# Varying an antibody against an ASCH domain-containing protein

The target is an ASCH domain-containing protein, or possibly one domain of it, from unclassified Candidatus Gracilibacteria. The site considered here is a short helix and its flanking loops.

Target sequence: MKNEKKVLTLRICGPGFEKLAKGETKYKYREVKSFWETRLFDKKGNPKEYDEIHIINGYKTTSPKAIFEFGGLEGTEEYNGKTCFKIKLGKMLEIQNYDLGK

Starting antibody Fv: VH: QVQLVQSGAEVKKPGASVKVSCKGSGYTFFEYTMHWVRQAPGQRLEWIGEIDPLTGEPRYNQKFKGRVTLTVDISASTAYMELSSLRSEDTAVYYCARTGEVDMAMGIWGQGTLVTVSS VL: DVVMTQSPLSLPVTPGEPASISCRSSQSVLAPYFGNRLNWYLQKPGQSPQLLIYGASNRASGVPDRFSGSGSGTDFTLKISRVEAEDVGVYYCMQGGEIPDTFGQGTKVEIK

This is the structural model for those sequences.
Amino acid sequence: MKNEKKVLTLRICGPGFEKLAKGETKYKYREVKSFWETRLFDKKGNPKEYDEIHIINGYKTTSPKAIFEFGGLEGTEEYNGKTCFKIKLGKMLEIQNYDLGK
Amino acid sequence: QVQLVQSGAEVKKPGASVKVSCKGSGYTFFEYTMHWVRQAPGQRLEWIGEIDPLTGEPRYNQKFKGRVTLTVDISASTAYMELSSLRSEDTAVYYCARTGEVDMAMGIWGQGTLVTVSS
Amino acid sequence: DVVMTQSPLSLPVTPGEPASISCRSSQSVLAPYFGNRLNWYLQKPGQSPQLLIYGASNRASGVPDRFSGSGSGTDFTLKISRVEAEDVGVYYCMQGGEIPDTFGQGTKVEIK
Repeated sequence: MKNEKKVLTLRICGPGFEKLAKGETKYKYREVKSFWETRLFDKKGNPKEYDEIHIINGYKTTSPKAIFEFGGLEGTEEYNGKTCFKIKLGKMLEIQNYDLGK
Repeated sequence: QVQLVQSGAEVKKPGASVKVSCKGSGYTFFEYTMHWVRQAPGQRLEWIGEIDPLTGEPRYNQKFKGRVTLTVDISASTAYMELSSLRSEDTAVYYCARTGEVDMAMGIWGQGTLVTVSS
Repeated sequence: DVVMTQSPLSLPVTPGEPASISCRSSQSVLAPYFGNRLNWYLQKPGQSPQLLIYGASNRASGVPDRFSGSGSGTDFTLKISRVEAEDVGVYYCMQGGEIPDTFGQGTKVEIK
């Protein structure tokens, strides 16, 4: 009954969605903060396992959305002068509410 | 100003339900976990649960399983806690609290909502 | 549930004196990535709780340096190097390593 997929959701704004929709984005970076720590680790400090990662461009239920296999947390690295989690995007599974001919 | 503003006091009879709101302002609402904590008169703080505003996924103190529902409305920057099948021992001040920027502690608290359950 | 035990439960102080509050958990609150999942809160009379210390020893933003936390695993201490009148209230330790999050009984600090 409750055999639902485990989903990590990232929201973005702006032009980066087009590149991601074309399959050109392999990683997303998120600054090490409590928000991402709670999403990437359980309370015991073990990495969480996800089935999918959903990238949503905006804050509405109708916002463009791309669905990927979750490629895993590949540790941290310096990105734009900040220590960030490196999150791998796997195979793109689906894209919603988006016109690729834009 | 980061601020959490809660709905007003409620008086309820046993068996009823209550829904407390918590409106966040001064920050991006979906970026921070929202906790709910209560304090009965003269008692310690008691954690009710938490909700991820981005996904709407809640986690509950099992003590309240089946009676508490946590929800969010991202477009209104508001979290809700609904407690059903109220009993006199549910009389308490109910707080919402948001995590901090670089830690998972409850760094920002609402003003509290007194819920009184009496026949 | 993880039981958090504070001592003393009542702590009358004279302004300018140090104060020390103990918190013991029934199991370790140390997490591999996060360190000690132990926080300290102050609830001043008539107010909402406010965060003082997170991760056992880190002061929250805006908290004066007279407050310090220490300890690891199951035994933790909050110290106030010189108590001021505005420090009165109830102090709570809290663990966040296991669901449900749980609080200690509280330590009431008051001016004698």

Residues are numbered sequentially along each chain. All structures and binding effects below are computed, and however reasonable they seem, none has been measured. Each candidate adds a mutation to the reference, the best design so far.

## Light glutamate 98 to tyrosine

The first candidate replaces an acid in CDR-L3 with an aromatic ring. The starting design has no reliable pose, so its contacts are unknown. The modelled interaction probably gets weaker, and the reference stays. The candidate cannot be placed reliably either, leaving the cause open.

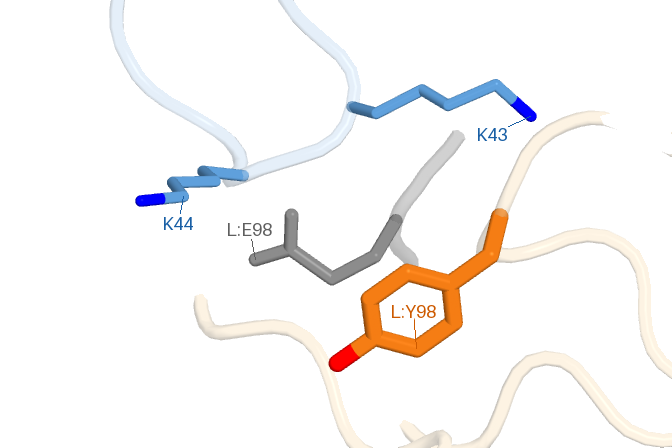
Light glutamate 98 (gray) to tyrosine (orange), with target Lys43 and Lys44 (blue). The close-ups each come from a single predicted structure, whose polar contacts are dashed; some don't hold up in repeat predictions, and the text doesn't count them.

## Heavy aspartate 52 to asparagine

This CDR-H2 mutation removes a negative charge while preserving shape. The modelled interaction weakens. The charge may matter, although no dependable pose shows how.

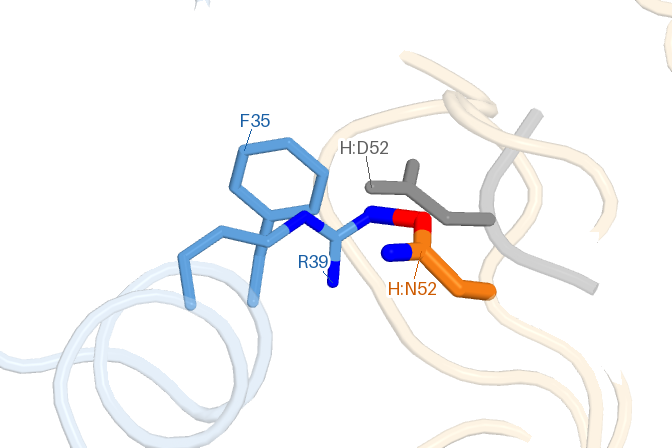
Heavy aspartate 52 to asparagine, with target Phe35 and Arg39.

## Heavy leucine 54 to glutamate

Also in CDR-H2, a hydrophobic side chain becomes an acid. The result is a weaker modelled interaction, and the pose remains too uncertain to explain it.

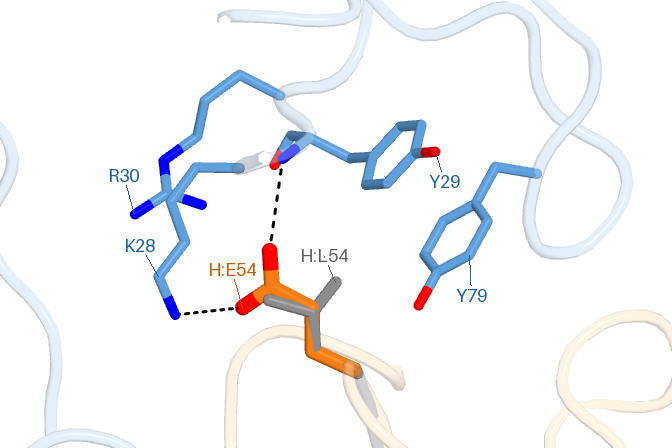
Heavy leucine 54 to glutamate, with the old binder overlaid on the new pose and target Lys28, Tyr29, Arg30 and Tyr79.

## Light phenylalanine 34 to glutamate

Here a CDR-L1 ring gives way to a charged group. The modelled interaction gets weaker, so the starting design remains the reference. Lost hydrophobic surface is a possible cause, but there are no trustworthy contacts to check.

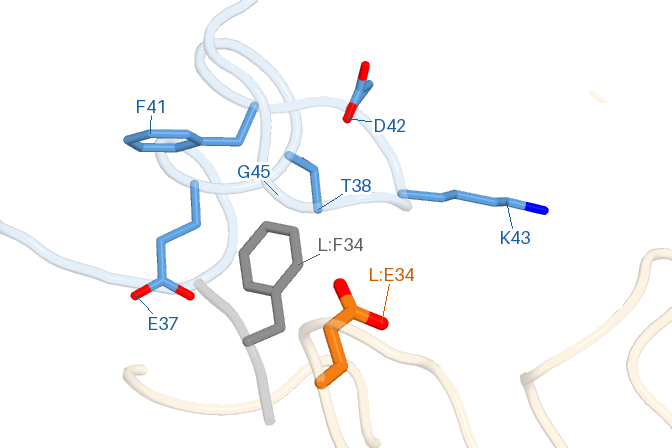
Light phenylalanine 34 to glutamate, with target residues including Glu37, Phe41 and Gly45.

## Light glycine 97 to tyrosine

This candidate puts a large side chain where CDR-L3 has none. The modelled interaction becomes far stronger, making this the new reference. A credible pose appears, with light Tyr97 resting against target Lys44. Lysine has a long hydrocarbon stem beneath its charge, and covering it plausibly helps seat the antibody.

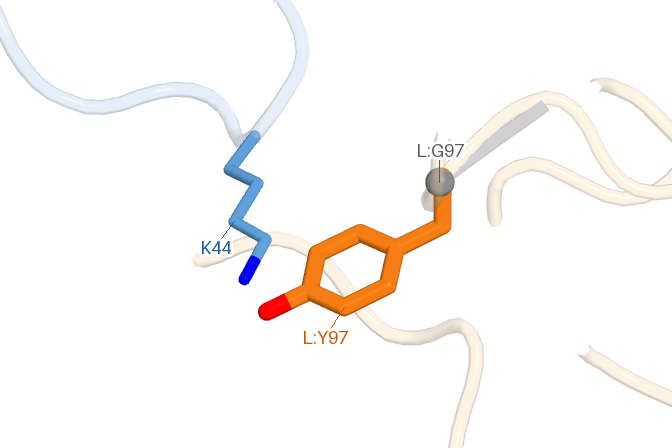
Light glycine 97 to tyrosine beside target Lys44, with the old binder overlaid on the new pose.

## Heavy leucine 54 to glutamate, with light Tyr97

In the new reference, heavy Leu54 lies against target Phe35 and Arg39. Changing it to glutamate makes the modelled interaction far weaker, and the pose becomes uncertain. Although an acid could pair with the arginine, this patch seems to need nonpolar contact more.

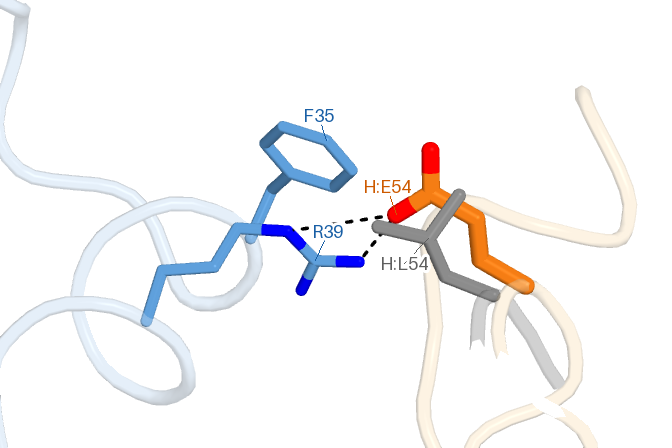
Heavy leucine 54 to glutamate, with target Phe35 and Arg39.

## Heavy leucine 54 to glutamine

Glutamine offers the same target pair a polar but neutral group. The modelled interaction is much weaker, with no reliable pose. Negative charge alone therefore seems not to explain the glutamate result, since both mutations sacrifice hydrophobic character.

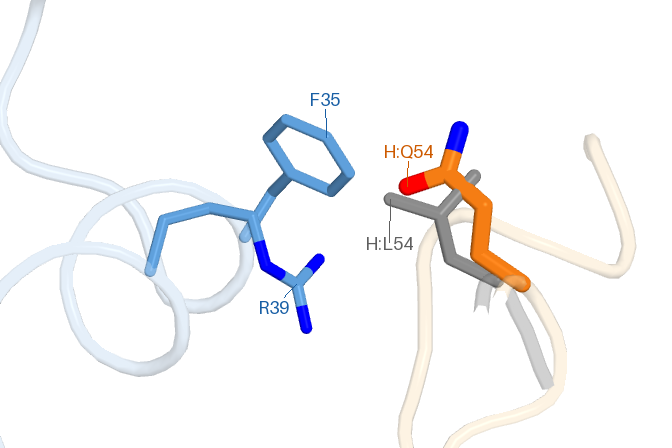
Heavy leucine 54 to glutamine, overlaid on the earlier pose with target Phe35 and Arg39.

## Light glycine 96 to tryptophan

Light Gly96 in CDR-L3 only grazes target Lys43. With tryptophan there, the modelled interaction weakens sharply and the antibody loses its defined placement. There may be no room for the ring, or the loop may need glycine's flexibility.

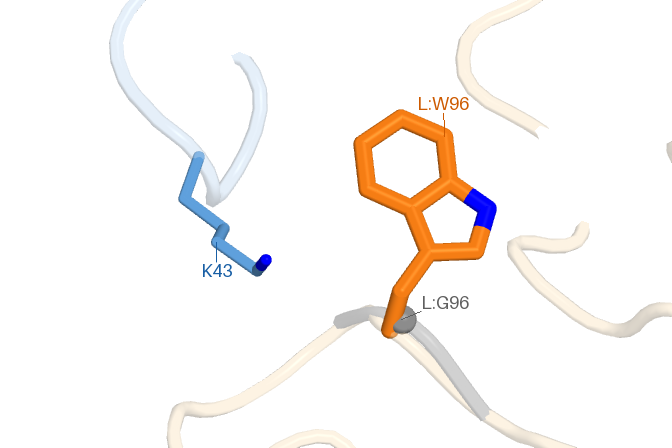
Light glycine 96 to tryptophan, overlaid on the earlier pose with target Lys43.

## Heavy leucine 54 to isoleucine

This mutation moves the branch point of the side chain touching target Phe35 and Arg39. The modelled interaction gets weaker. Heavy Ile54 still meets the phenylalanine but loses the arginine, suggesting that shape matters alongside hydrophobicity.

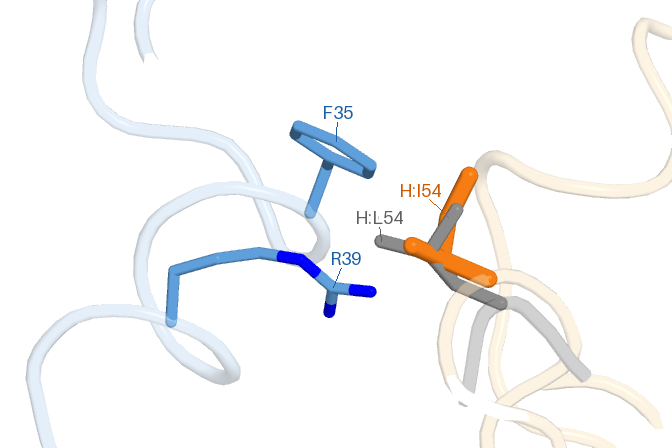
Heavy leucine 54 to isoleucine, with target Phe35 and Arg39.

## Light tyrosine 97 to leucine

The ring against target Lys44 becomes a branched hydrocarbon. The modelled interaction is about the same, and the reference keeps tyrosine. Light Leu97 also covers that lysine, though light Glu98 no longer presses against it. Position 97 apparently needs nonpolar bulk, which need not be aromatic.

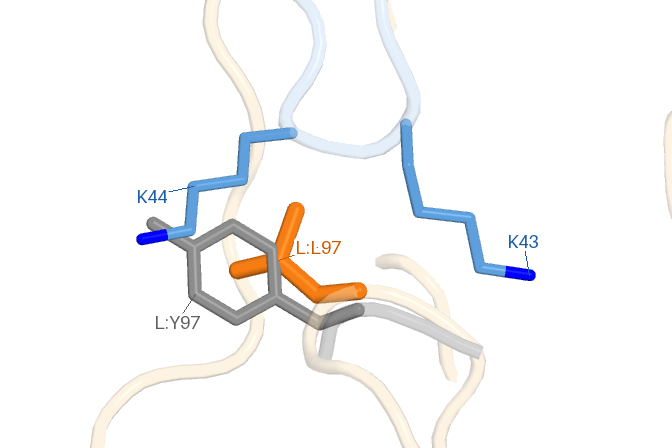
Light tyrosine 97 to leucine, with target Lys43 and Lys44.

## Heavy phenylalanine 30 to tyrosine

Heavy Phe30 in CDR-H1 just brushes target Phe35. Adding a hydroxyl leaves the modelled interaction essentially unchanged, and the mutation is not kept. The contact stays marginal, which probably explains the indifference.

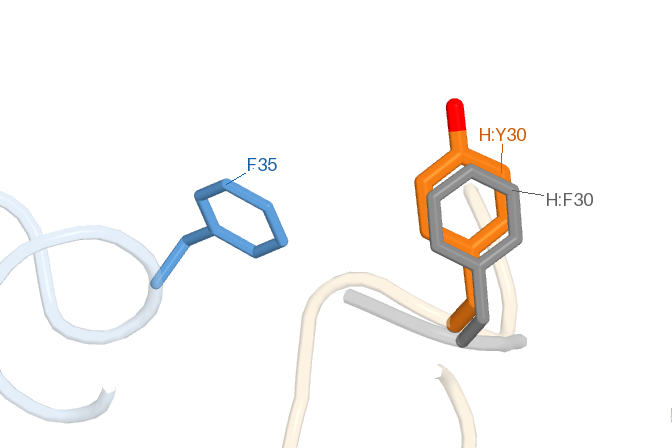
Heavy phenylalanine 30 to tyrosine, with target Phe35.

## Heavy threonine 33 to tyrosine

Heavy Thr33, also in CDR-H1, scarcely reaches target Thr38. Tyrosine gives a weaker modelled interaction. The ring does meet Thr38, and hydrogen bonds form elsewhere to target Ser34 and Glu37, but heavy Leu54 loses target Phe35. The added bulk may disturb neighboring packing.

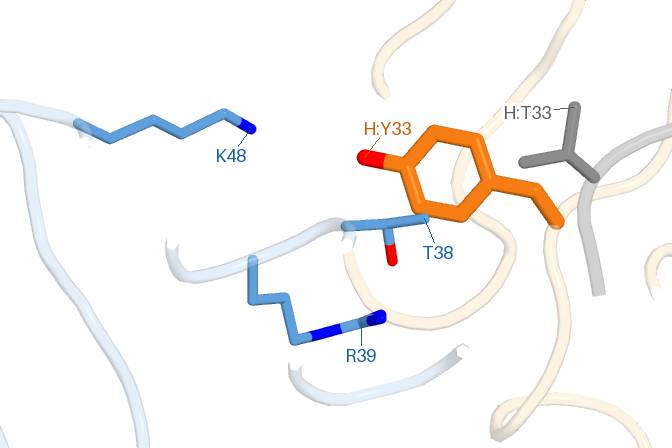
Heavy threonine 33 to tyrosine, with target Thr38, Arg39 and Lys48.

## Light tyrosine 33 to isoleucine

Light Tyr33 in CDR-L1 nestles against target Phe41 and Phe85. With isoleucine, the modelled interaction is far weaker and no convincing pose remains. A shorter, branched side chain probably cannot replace a broad ring in this aromatic cluster.

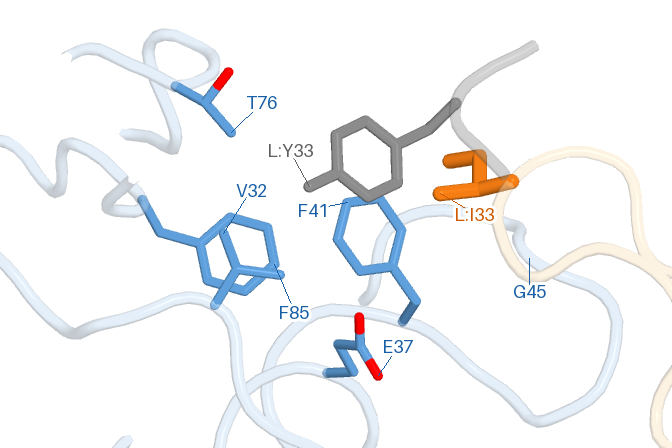
Light tyrosine 33 to isoleucine, with target residues including Glu37, Phe41 and Phe85.

## Heavy leucine 54 to phenylalanine

An aromatic ring replaces the leucine touching target Phe35 and Arg39. The modelled interaction gets stronger, and this candidate becomes the reference. Heavy Phe54 keeps both partners, while heavy Phe30 settles against target Phe35. A flat ring plausibly suits both an aromatic neighbor and arginine's planar end. Heavy Arg59 also parts from the like-charged target Lys48, but the light Leu97 and heavy Tyr30 candidates share that change without benefit.

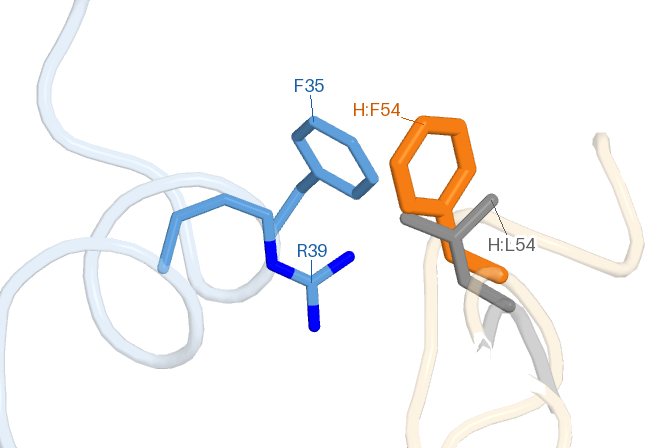
Heavy leucine 54 to phenylalanine, with target Phe35 and Arg39.

## Light proline 32 to alanine

Light Pro32 in CDR-L1 sits against target Gly45. With alanine, the modelled interaction holds about level, so proline stays. Light Ala32 keeps the contact, and backbone hydrogen bonds join the loop to target Lys44 and Gly45. Losing proline's rigidity may offset these gains.

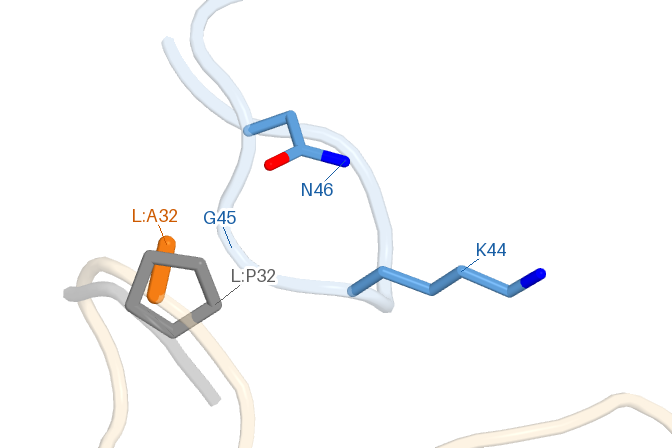
Light proline 32 to alanine, with target Lys44, Gly45 and Asn46.

## Heavy aspartate 103 to glycine

Heavy Asp103 in CDR-H3 makes only glancing contact with target Ser34 and Glu37. Removing its side chain strengthens the modelled interaction, and glycine joins the reference. Its backbone hydrogen-bonds to target Glu37. Heavy Thr99 replaces heavy Gly100 as a hydrogen-bond partner of target Ser34, and heavy Val102 meets target Val32. Relief of repulsion between the acids, extra flexibility, or both may let the loop fit better.

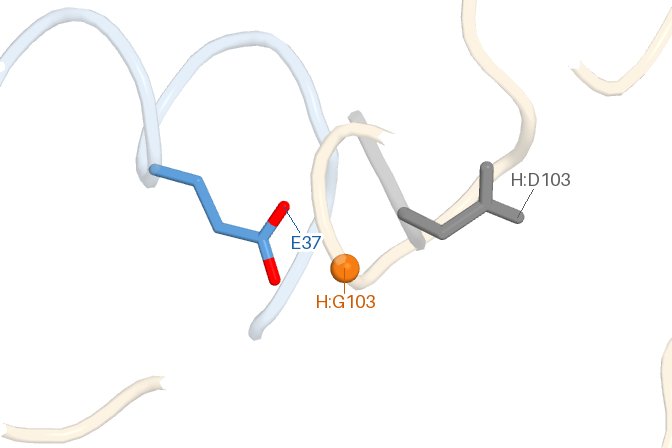
Heavy aspartate 103 to glycine, with target Glu37.

## Heavy threonine 33 to tyrosine, with heavy Phe54 and Gly103

In this reference, heavy Thr33 still only skims target Thr38. Tyrosine again makes the modelled interaction weaker. The ring reaches Thr38, while heavy Met104 shifts from target Glu37 to Thr38. The lost contact differs between the two backgrounds, so general crowding is a likelier cause than either particular loss.

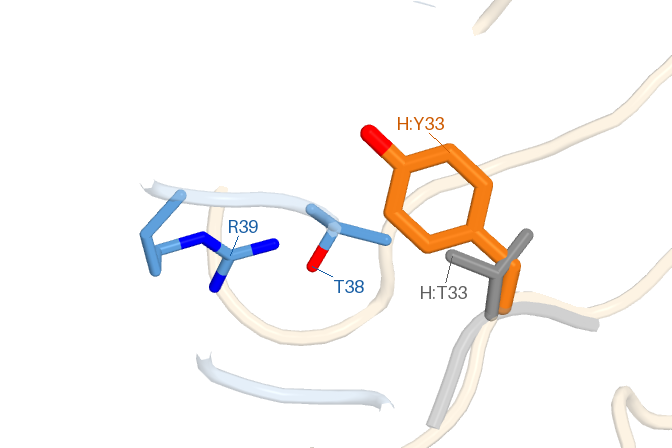
Heavy threonine 33 to tyrosine, with target Thr38 and Arg39.

## Heavy valine 102 to isoleucine

This mutation adds a carbon to the CDR-H3 side chain touching target Val32. Little changes in the modelled interaction, and valine stays. Isoleucine makes the same contact, so its extra length seems to add nothing useful.

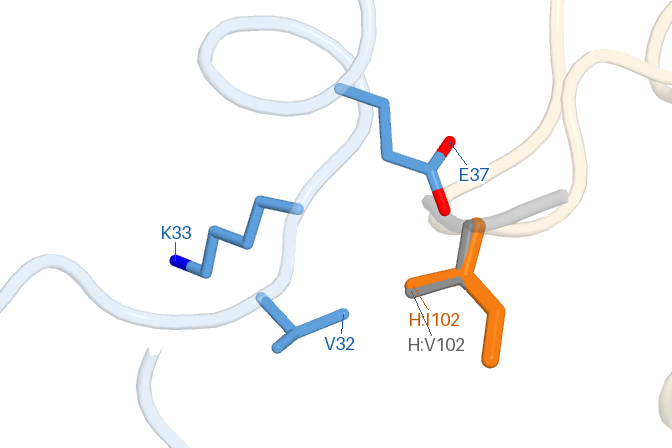
Heavy valine 102 to isoleucine, with target Val32, Lys33 and Glu37.

## The final design and what the predictions favor

The best design of the series combines light glycine 97 to tyrosine, heavy leucine 54 to phenylalanine and heavy aspartate 103 to glycine. Its modelled interaction is far stronger than the starting design's, and its interface is predicted with moderate confidence.

Final sequence: VH: QVQLVQSGAEVKKPGASVKVSCKGSGYTFFEYTMHWVRQAPGQRLEWIGEIDPFTGEPRYNQKFKGRVTLTVDISASTAYMELSSLRSEDTAVYYCARTGEVGMAMGIWGQGTLVTVSS VL: DVVMTQSPLSLPVTPGEPASISCRSSQSVLAPYFGNRLNWYLQKPGQSPQLLIYGASNRASGVPDRFSGSGSGTDFTLKISRVEAEDVGVYYCMQGYEIPDTFGQGTKVEIK

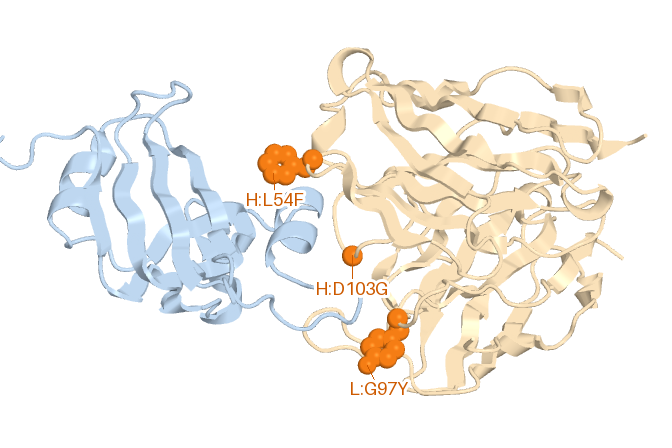
The final complex, with the target pale blue, the antibody pale orange and side chains that differ from the start as orange spheres.

Along the target's helix, the predictions favor an aromatic ring at heavy 54 against target Phe35 and Arg39, and glycine over aspartate at heavy 103 beside target Glu37. Along the following loop, they favor rings at light 33 and 34 against target Phe41, and tyrosine or leucine at light 97 against target Lys44.

Acids belong opposite the target's basic residues. In the final model, heavy Asp52 forms a salt bridge with target Arg39, light Glu98 with target Lys44, and heavy Glu50 and light Asp101, neither varied here, with target Lys43.

The predictions disfavor polar side chains or isoleucine at heavy 54, and large rings at heavy 33 or light 96, where the original small residues fare better.